Side-chain requirements of a minibinder for a bacterial reactive intermediate/imine deaminase

The target was a bacterial reactive intermediate/imine deaminase.

Target sequence: MIQPEGVARLPVFSSAVRSGDFIFLSGQLGALPGVNPPQLVEGGIEAETRQTFANISAVLEAAGATLADIVKCTVYLVDIDDYAAMNAVYIEYFPDDPPARAAVAGSGLALGARVEIDCIAAAP

Starting binder sequence: SKAEEAFRRLIEEVRKAGLDVGLFKAAAEVALHRFKRGRKLPIKLLAYTAKKLRKLSEKAAKAFEEFAKEVGVDYESLFNH

Predicted complex (target, then binder):
């Protein structure tokens, strides 16, 4: 079990699990680190996407990995009209070519978030 | 390398200030990686980072300025984005 400093932990799942050559991250929201009860960053889809990657980076650090180790992400949106704004932020977080990706819009996310991203990383 | 040393000092100052390490590490890590490979730097991400650090910690902001210099970014230009 991997638990980064400042990232909220729920008793029903881990922030990440290492299995063999891969690290499987739980979905991350733009939740402010160290805030209880959990609270989203203000500023809409762009701010939420940036904070989501901050939280992903914290989980990866606890696992001894970096954003460069990400091989796949899945993006969950509530409103497909946020897709372009999310993408503009998303692409800036990958140091090389971006990973494999799926993106889908659903009916809702925890905390009323606009975006959730889960990722799989290669273990270093 | 001088860029790697500046990166480590930035992260140290972010941690000492009790700031969101993930937020600032993510930005600096991408920039360092692209710099080493001669790729286009993520200027909007760096601008966001610079503006946020300046509000939060003078020491972390100065460490970020040093880091920006080492990866070839005009620190002052970041405040025009």
């Amino acid at each position: 079990m991997i638990q980064p400093e400042g990232v909220a932990r729920l008793p029903v799942f881990s922030s990440a699990v290492r299995s063999g050559d891969f690290i499987f991250l739980s979905g991350q929201l733009g939740a402010l680190p160290g805030v209880n009860p959990p609270q989203l960053v203000e500023g809409g889809i762009e701010a939420e996407t940036r904070q989501t990657f901050a939280n992903i980076s914290a989980v990866l650090e606890a696992a001894g990995a970096t954003l460069a180790d990400i091989v796949k992400c899945t993006v969950y949106l509530v409103d497909i009209d946020d897709y372009a704004a999310m993408n503009a932020v998303y692409i800036e977080y990958f140091p090389d070519d971006p990973p494999a990706r799926a993106a889908v819009a659903g009916s809702g996310l925890a905390l009323g978030a606009r975006v959730e991203i889960d990722c799989i990383a290669a273990a270093p | 390398s001088k860029a790697e040393e500046a990166f480590r000092r930035l992260i140290e100052e972010v941690r000492k200030a009790g700031l969101d390490v993930g937020l600032f590490k993510a930005a600096a890590e991408v920039a360092l990686h692209r710099f080493k490979r001669g790729r286009k730097l993520p200027i909007k991400l760096l601008a966001y980072t610079a503006k946020k650090l300046r509000k939060l910690s003078e020491k972390a902001a100065k460490a970020f300025e040093e880091f920006a210099k080492e990866v070839g970014v005009d620190y002052e230009s970041l405040f025009n984005h």

All structures and changes in binding described here were predicted by computation, and none was confirmed by measurement.

The first step changed G to P at position 22, in the binder's second helix, where glycine had only grazed the target's A54, S57 and A58. The interaction was predicted to be greatly strengthened, and this variant became the baseline. Proline rested against the target's P33, A54 and A58, while the binder's L23 reached the target's R50 and its R15 lost a salt bridge to the target's E61. A compact, rigid ring probably suited this small nonpolar patch and may have steadied the start of the helix.

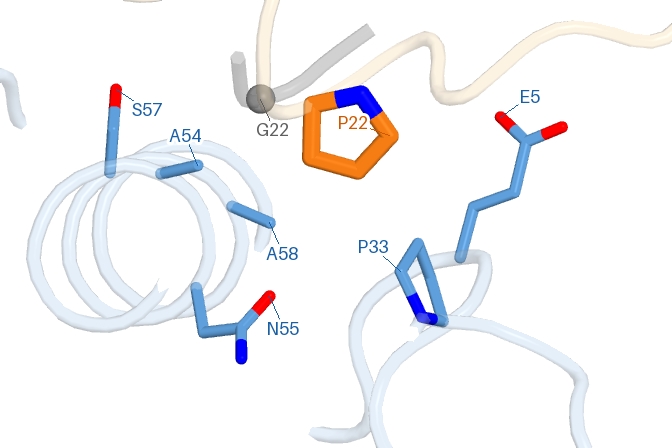
G to P at position 22 near target P33, A54 and A58, with the old side chain in gray, the new one in orange and target residues in blue. Only one of the repeated predictions is pictured each time, with dashes for its possible hydrogen bonds; the text goes by what most predictions agree on, which may be fewer bonds.

The next mutation was A to M at position 26, in the same helix, where alanine lay in marginal contact with the target's A54, S57 and Y93. The models indicated that this may render the binder far less potent at binding, and the baseline was kept. The variant could not be placed reliably on the target, perhaps because the helix lay too close to admit a long side chain.

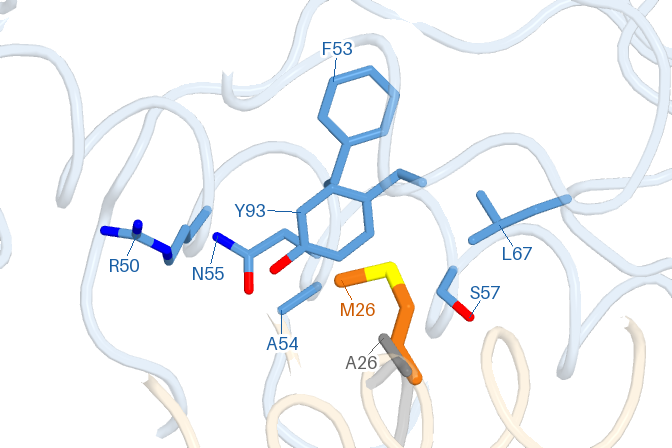
A to M at position 26, overlaid on the baseline pose, with target A54, S57 and Y93.

In the binder's third helix, L was changed to F at position 45. Leucine had lain against the target's E92 and Y93, with a backbone hydrogen bond to E92. Modeling suggested that the binder lost much of its affinity, and leucine was retained. No dependable complex emerged. Although both residues are hydrophobic, the broad, flat ring may have fitted poorly where a branched side chain had sat.

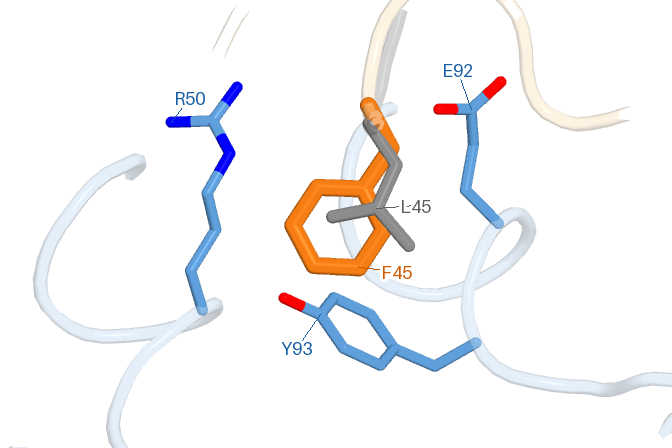
L to F at position 45, overlaid on the baseline pose, with target E92 and Y93.

One step combined D to P at position 20 with L to M at position 45. The binder's loop residue D20 had touched the target's P33 and hydrogen-bonded to its Q51, while L45 met the target's E92 and Y93. In this variant, the predicted interaction was greatly weakened, and neither mutation was kept. The binding mode was uncertain. Proline cannot make the same side-chain hydrogen bond and methionine lacks leucine's branched shape, but their effects could not be separated.

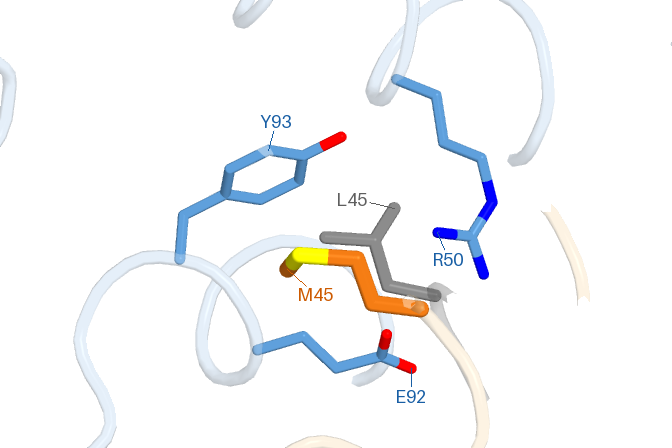
L to M at position 45, with target R50, E92 and Y93.

The following step changed K to E at position 44, a third-helix site where lysine leaned on the target's E92. By prediction, this may leave the binder much less potent than the baseline, which therefore stood. The glutamate made only faint contact with E92, and repulsion between the two carboxylates was a likely cause.

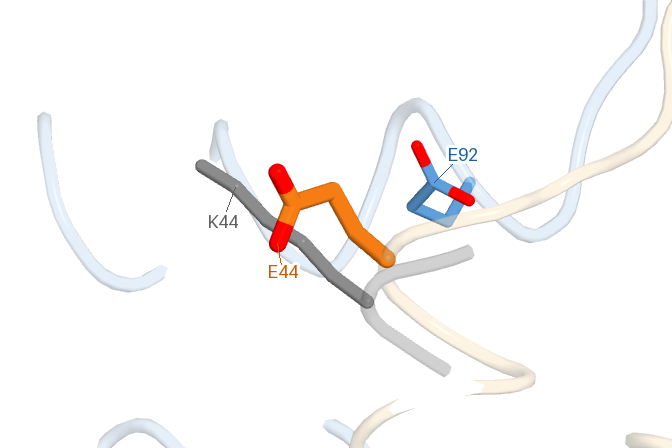
K to E at position 44, beside target E92.

Next came P to D at position 22, replacing the ring that met the target's P33, A54 and A58. Modeling suggested a large loss of affinity, and proline stayed. The variant had no well-defined placement. Pressing a charged group onto this nonpolar patch would probably cost it its surrounding water without offering a partner in return.

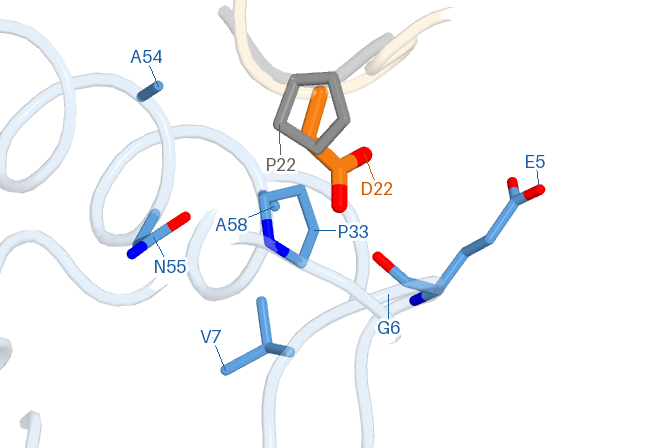
P to D at position 22, overlaid on the baseline pose, with target P33, A54 and A58.

In the second helix, R was changed to Q at position 34. Arginine had contacted the target's P95 and hydrogen-bonded to the backbone of its E92 and F94. The computed interaction was greatly strengthened, and the variant became the baseline. Glutamine kept the P95 contact and hydrogen-bonded to the target's D96 instead, while the binder's H33 settled against the target's A68. The shorter, neutral amide may have let the helix sit more comfortably against this target loop.

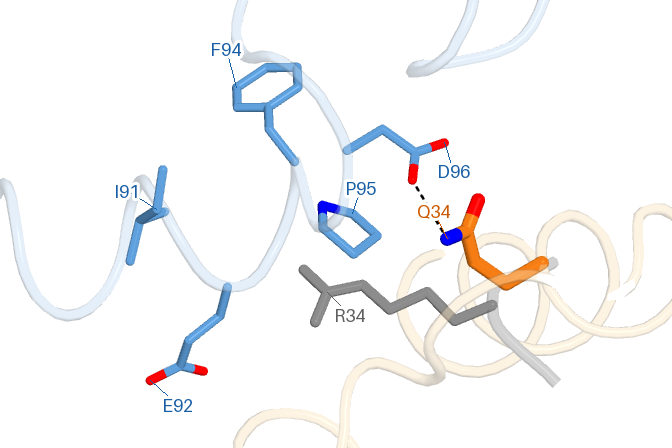
R to Q at position 34, with target E92, F94, P95 and D96.

The next step changed K to A at position 44, where lysine still touched the target's E92. The mutation was expected to leave the binder about equally potent, and the baseline was unchanged. Alanine also contacted E92. The positive charge thus seemed dispensable, and the earlier loss with glutamate more likely arose from adding a negative one.

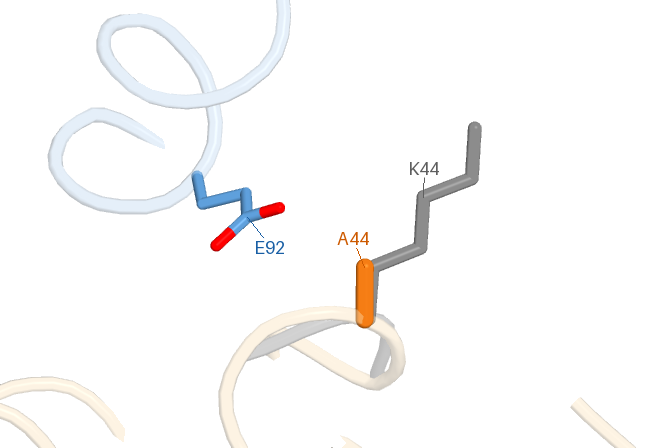
K to A at position 44, beside target E92.

In the loop between the binder's second and third helices, R was changed to N at position 39, where arginine formed a salt bridge with the target's D96. Modeling suggested that affinity fell sharply, so arginine was retained. The complex could not be modeled with confidence. Asparagine is polar, but probably lacked both the reach and the charge to hold D96.

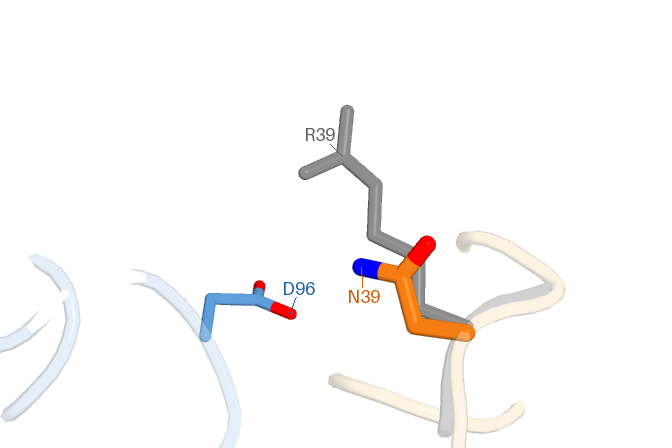
R to N at position 39, overlaid on the baseline pose, with target D96.

Another step paired D to N at position 20 with H to I at position 33. The aspartate had touched the target's P33 and hydrogen-bonded to its Q51, and the second-helix histidine had rested on the target's A68. The interaction was predicted to be strengthened, and both mutations entered the baseline. Asparagine preserved the aspartate's contacts without its charge, and isoleucine spanned the target's T66 and A68. The binder's E29 traded a hydrogen bond to the target's S57 for contact with T66, and its R39 lay more closely against the target's D96. Better nonpolar packing or the removal of a charge could have helped, but neither mutation was tested alone.

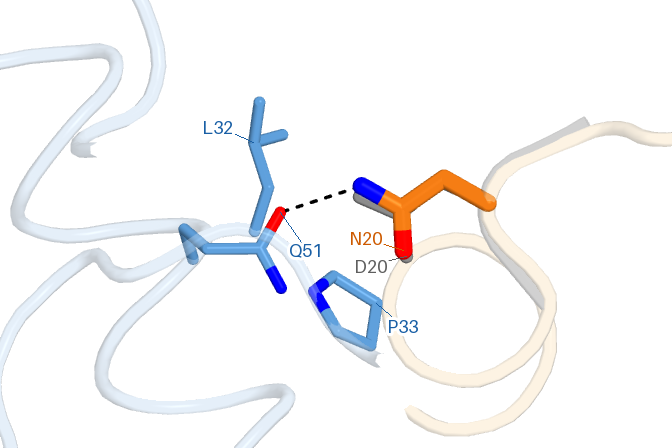
D to N at position 20, with target L32, P33 and Q51.

The following mutation was P to F at position 22, where proline now contacted the target's P33 and A54. The prediction was that this may render the binder less potent, and it was not adopted. Phenylalanine extended along the target helix over A54, S57, A58 and E61 but left P33. Its wider reach apparently did not make up for the fit and rigidity of proline.

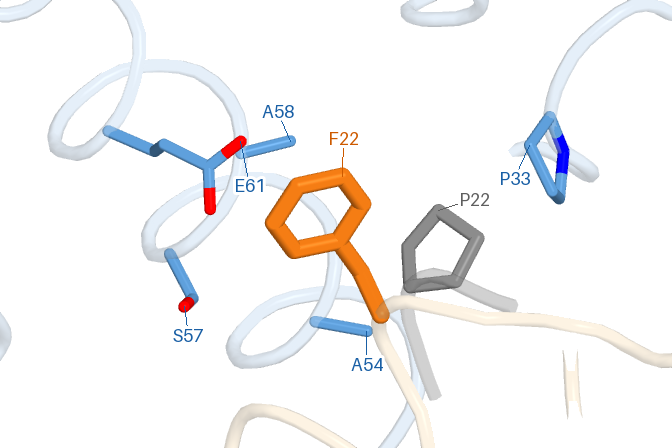
P to F at position 22, with target P33, A54, S57, A58 and E61.

Two second-helix mutations were then made together, P to L at position 22 and K to N at position 25. Proline had met the target's P33 and A54, and lysine had formed a salt bridge with its E61. Modeling suggested that the binder lost much of its affinity, and the baseline stood. No reliable arrangement was found. The ring and the charge pair had been removed at once, so this step alone could not apportion the loss.

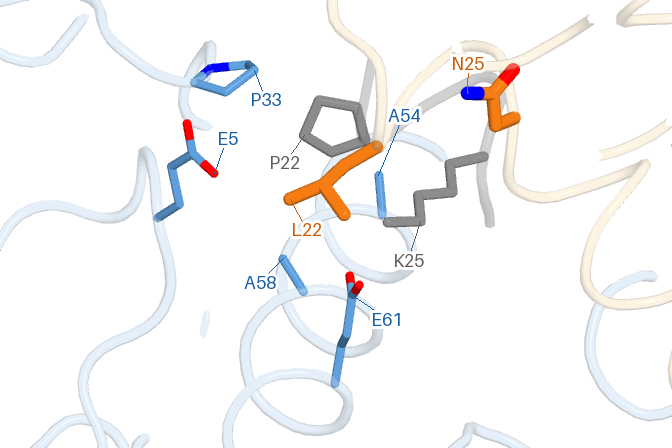
P to L at position 22 and K to N at position 25, overlaid on the baseline pose, with target P33, A54 and E61.

The next step joined R to K at position 37 with Y to R at position 48. The second-helix arginine had only brushed the target's A68, whereas the third-helix tyrosine lay against the target's R50. In this variant, the modeled interaction was greatly weakened, and both mutations were discarded. The binder's K37 remained peripheral, while its R48 touched the target's R50, bringing like charges together. That repulsion was the more plausible cause, although it was not isolated.

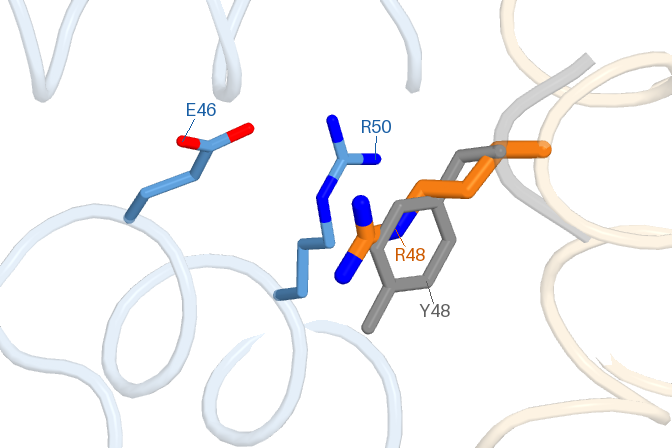
Y to R at position 48, with target E46 and R50.

In the second helix, E was changed to K at position 29, where glutamate rested on the target's T66. According to the models, this may make the binder far less potent, and glutamate was kept. The variant's position on the target was unresolved. Contact with a neutral threonine did not explain such sensitivity to charge reversal.

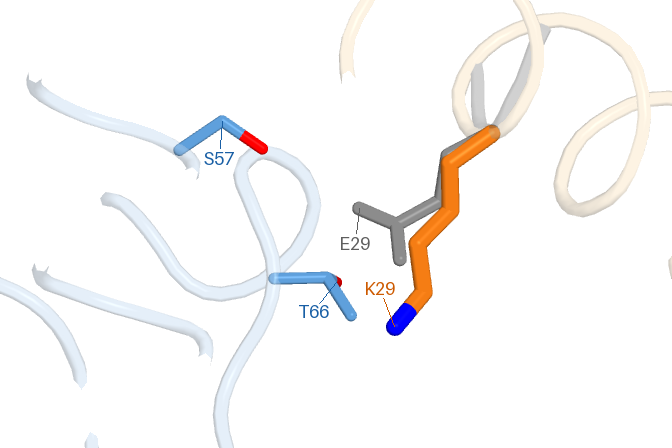
E to K at position 29, overlaid on the baseline pose, with target S57 and T66.

The following step changed Y to I at position 48, replacing the ring that lay against the target's R50. Modeling suggested that the binder lost affinity, and tyrosine stayed. Isoleucine still touched R50, and the binder's R39 gained a salt bridge to the target's D97, but its K52 came near the like charge of R50. An aromatic face, which can interact favorably with arginine, probably served better than an aliphatic group.

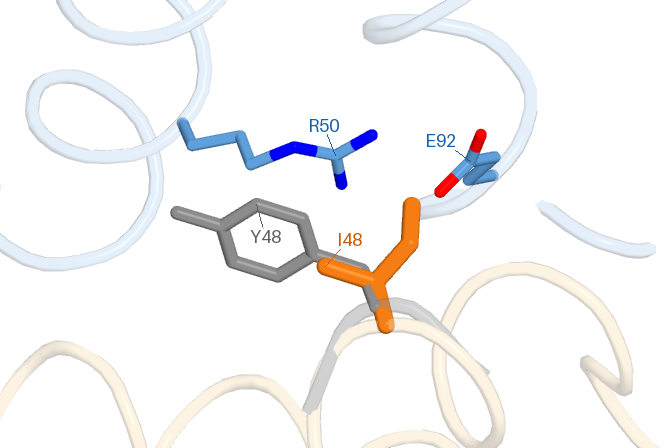
Y to I at position 48, with target R50 and E92.

Next, R was changed to L at position 39, where the loop arginine both lay against the target's D96 and formed a salt bridge with it. The predicted interaction was greatly weakened, and the baseline was retained. Again no trustworthy complex was obtained. Since neither a polar nor a hydrophobic neutral residue could replace arginine, the charge pair probably mattered.

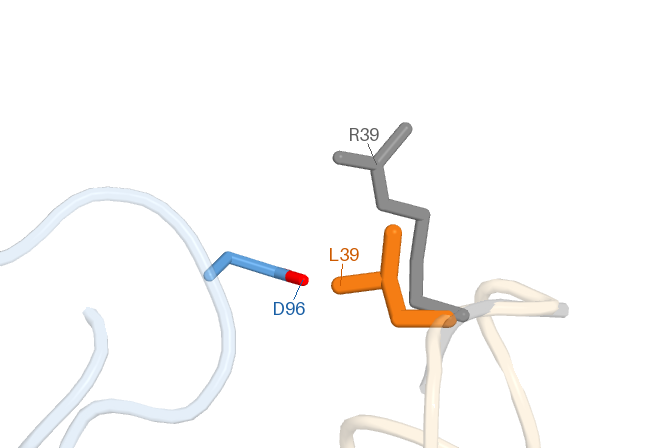
R to L at position 39, overlaid on the baseline pose, with target D96.

The mutation P to L at position 22 was then made alone, at the site facing the target's P33 and A54. It was expected to render the binder less potent, and proline was kept. Leucine touched the target's P33 and A58, but the binder's L23, E29 and I33 lost their packing against the target's A54, T66 and A68, respectively. The larger side chain seemed to shift the helix. The predicted loss was smaller than with the earlier pair, suggesting that the change at position 25 had contributed there.

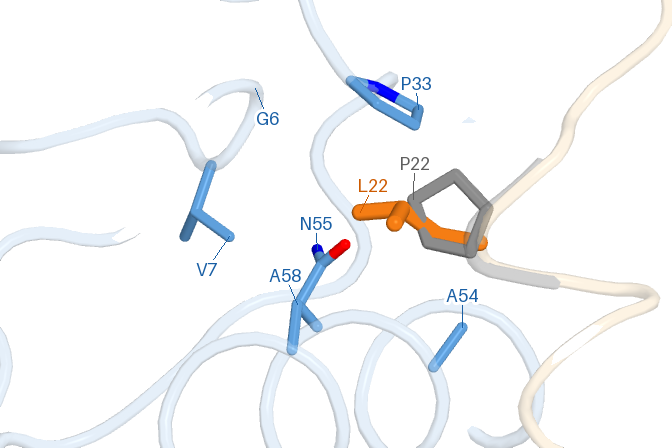
P to L at position 22, with target P33, A54 and A58.

A further step changed K to Q at position 25, where lysine paired with the target's E61. Modeling suggested a large loss of affinity, and the mutation was rejected. The variant had no convincing binding mode. In agreement with the asparagine-containing variant, a neutral amide appeared unable to replace the salt bridge.

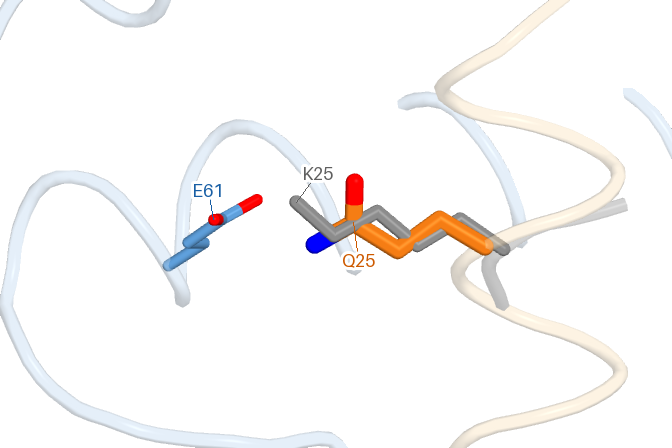
K to Q at position 25, overlaid on the baseline pose, with target E61.

The best design overall carried D to N at position 20, G to P at position 22, H to I at position 33 and R to Q at position 34. Its interface was modeled with confidence, and it was predicted to bind far better than the starting design.

Final binder sequence: SKAEEAFRRLIEEVRKAGLNVPLFKAAAEVALIQFKRGRKLPIKLLAYTAKKLRKLSEKAAKAFEEFAKEVGVDYESLFNH

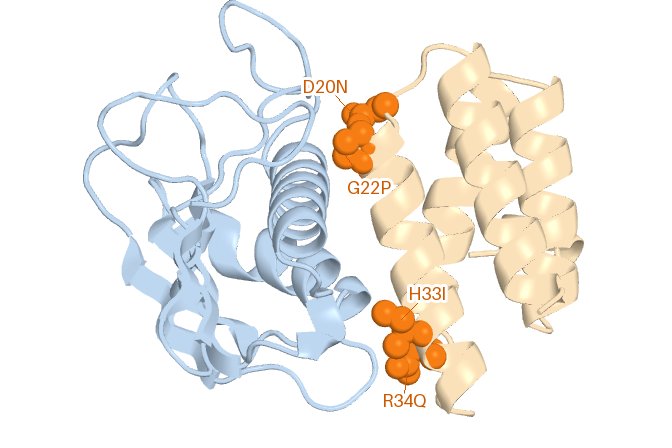
The final complex, with the target in pale blue, the binder in pale orange and side chains that differ from the start as orange spheres.

For this target, the predictions favored a closely fitted second helix, with proline at binder position 22 against the target's P33 and A54 and a small residue at position 26. They favored positive side chains at binder positions 25 and 39, opposite the target's E61 and D96, and glutamine at 34 beside the target's P95 and D96. In the third helix, they preferred leucine at 45 against the target's E92 and Y93 and tyrosine at 48 against its R50. Asparagine at 20, facing the target's Q51, and isoleucine at 33, over its T66 and A68, were supported only as a pair. The binder's L23 and V30 added nonpolar contacts but were never varied, and position 44 tolerated alanine. The predictions disfavored extra bulk at binder positions 22, 26 and 45, negative charge at 22 or 44, lysine in place of glutamate at 29, loss of either salt bridge and, less certainly, positive charge facing the target's R50.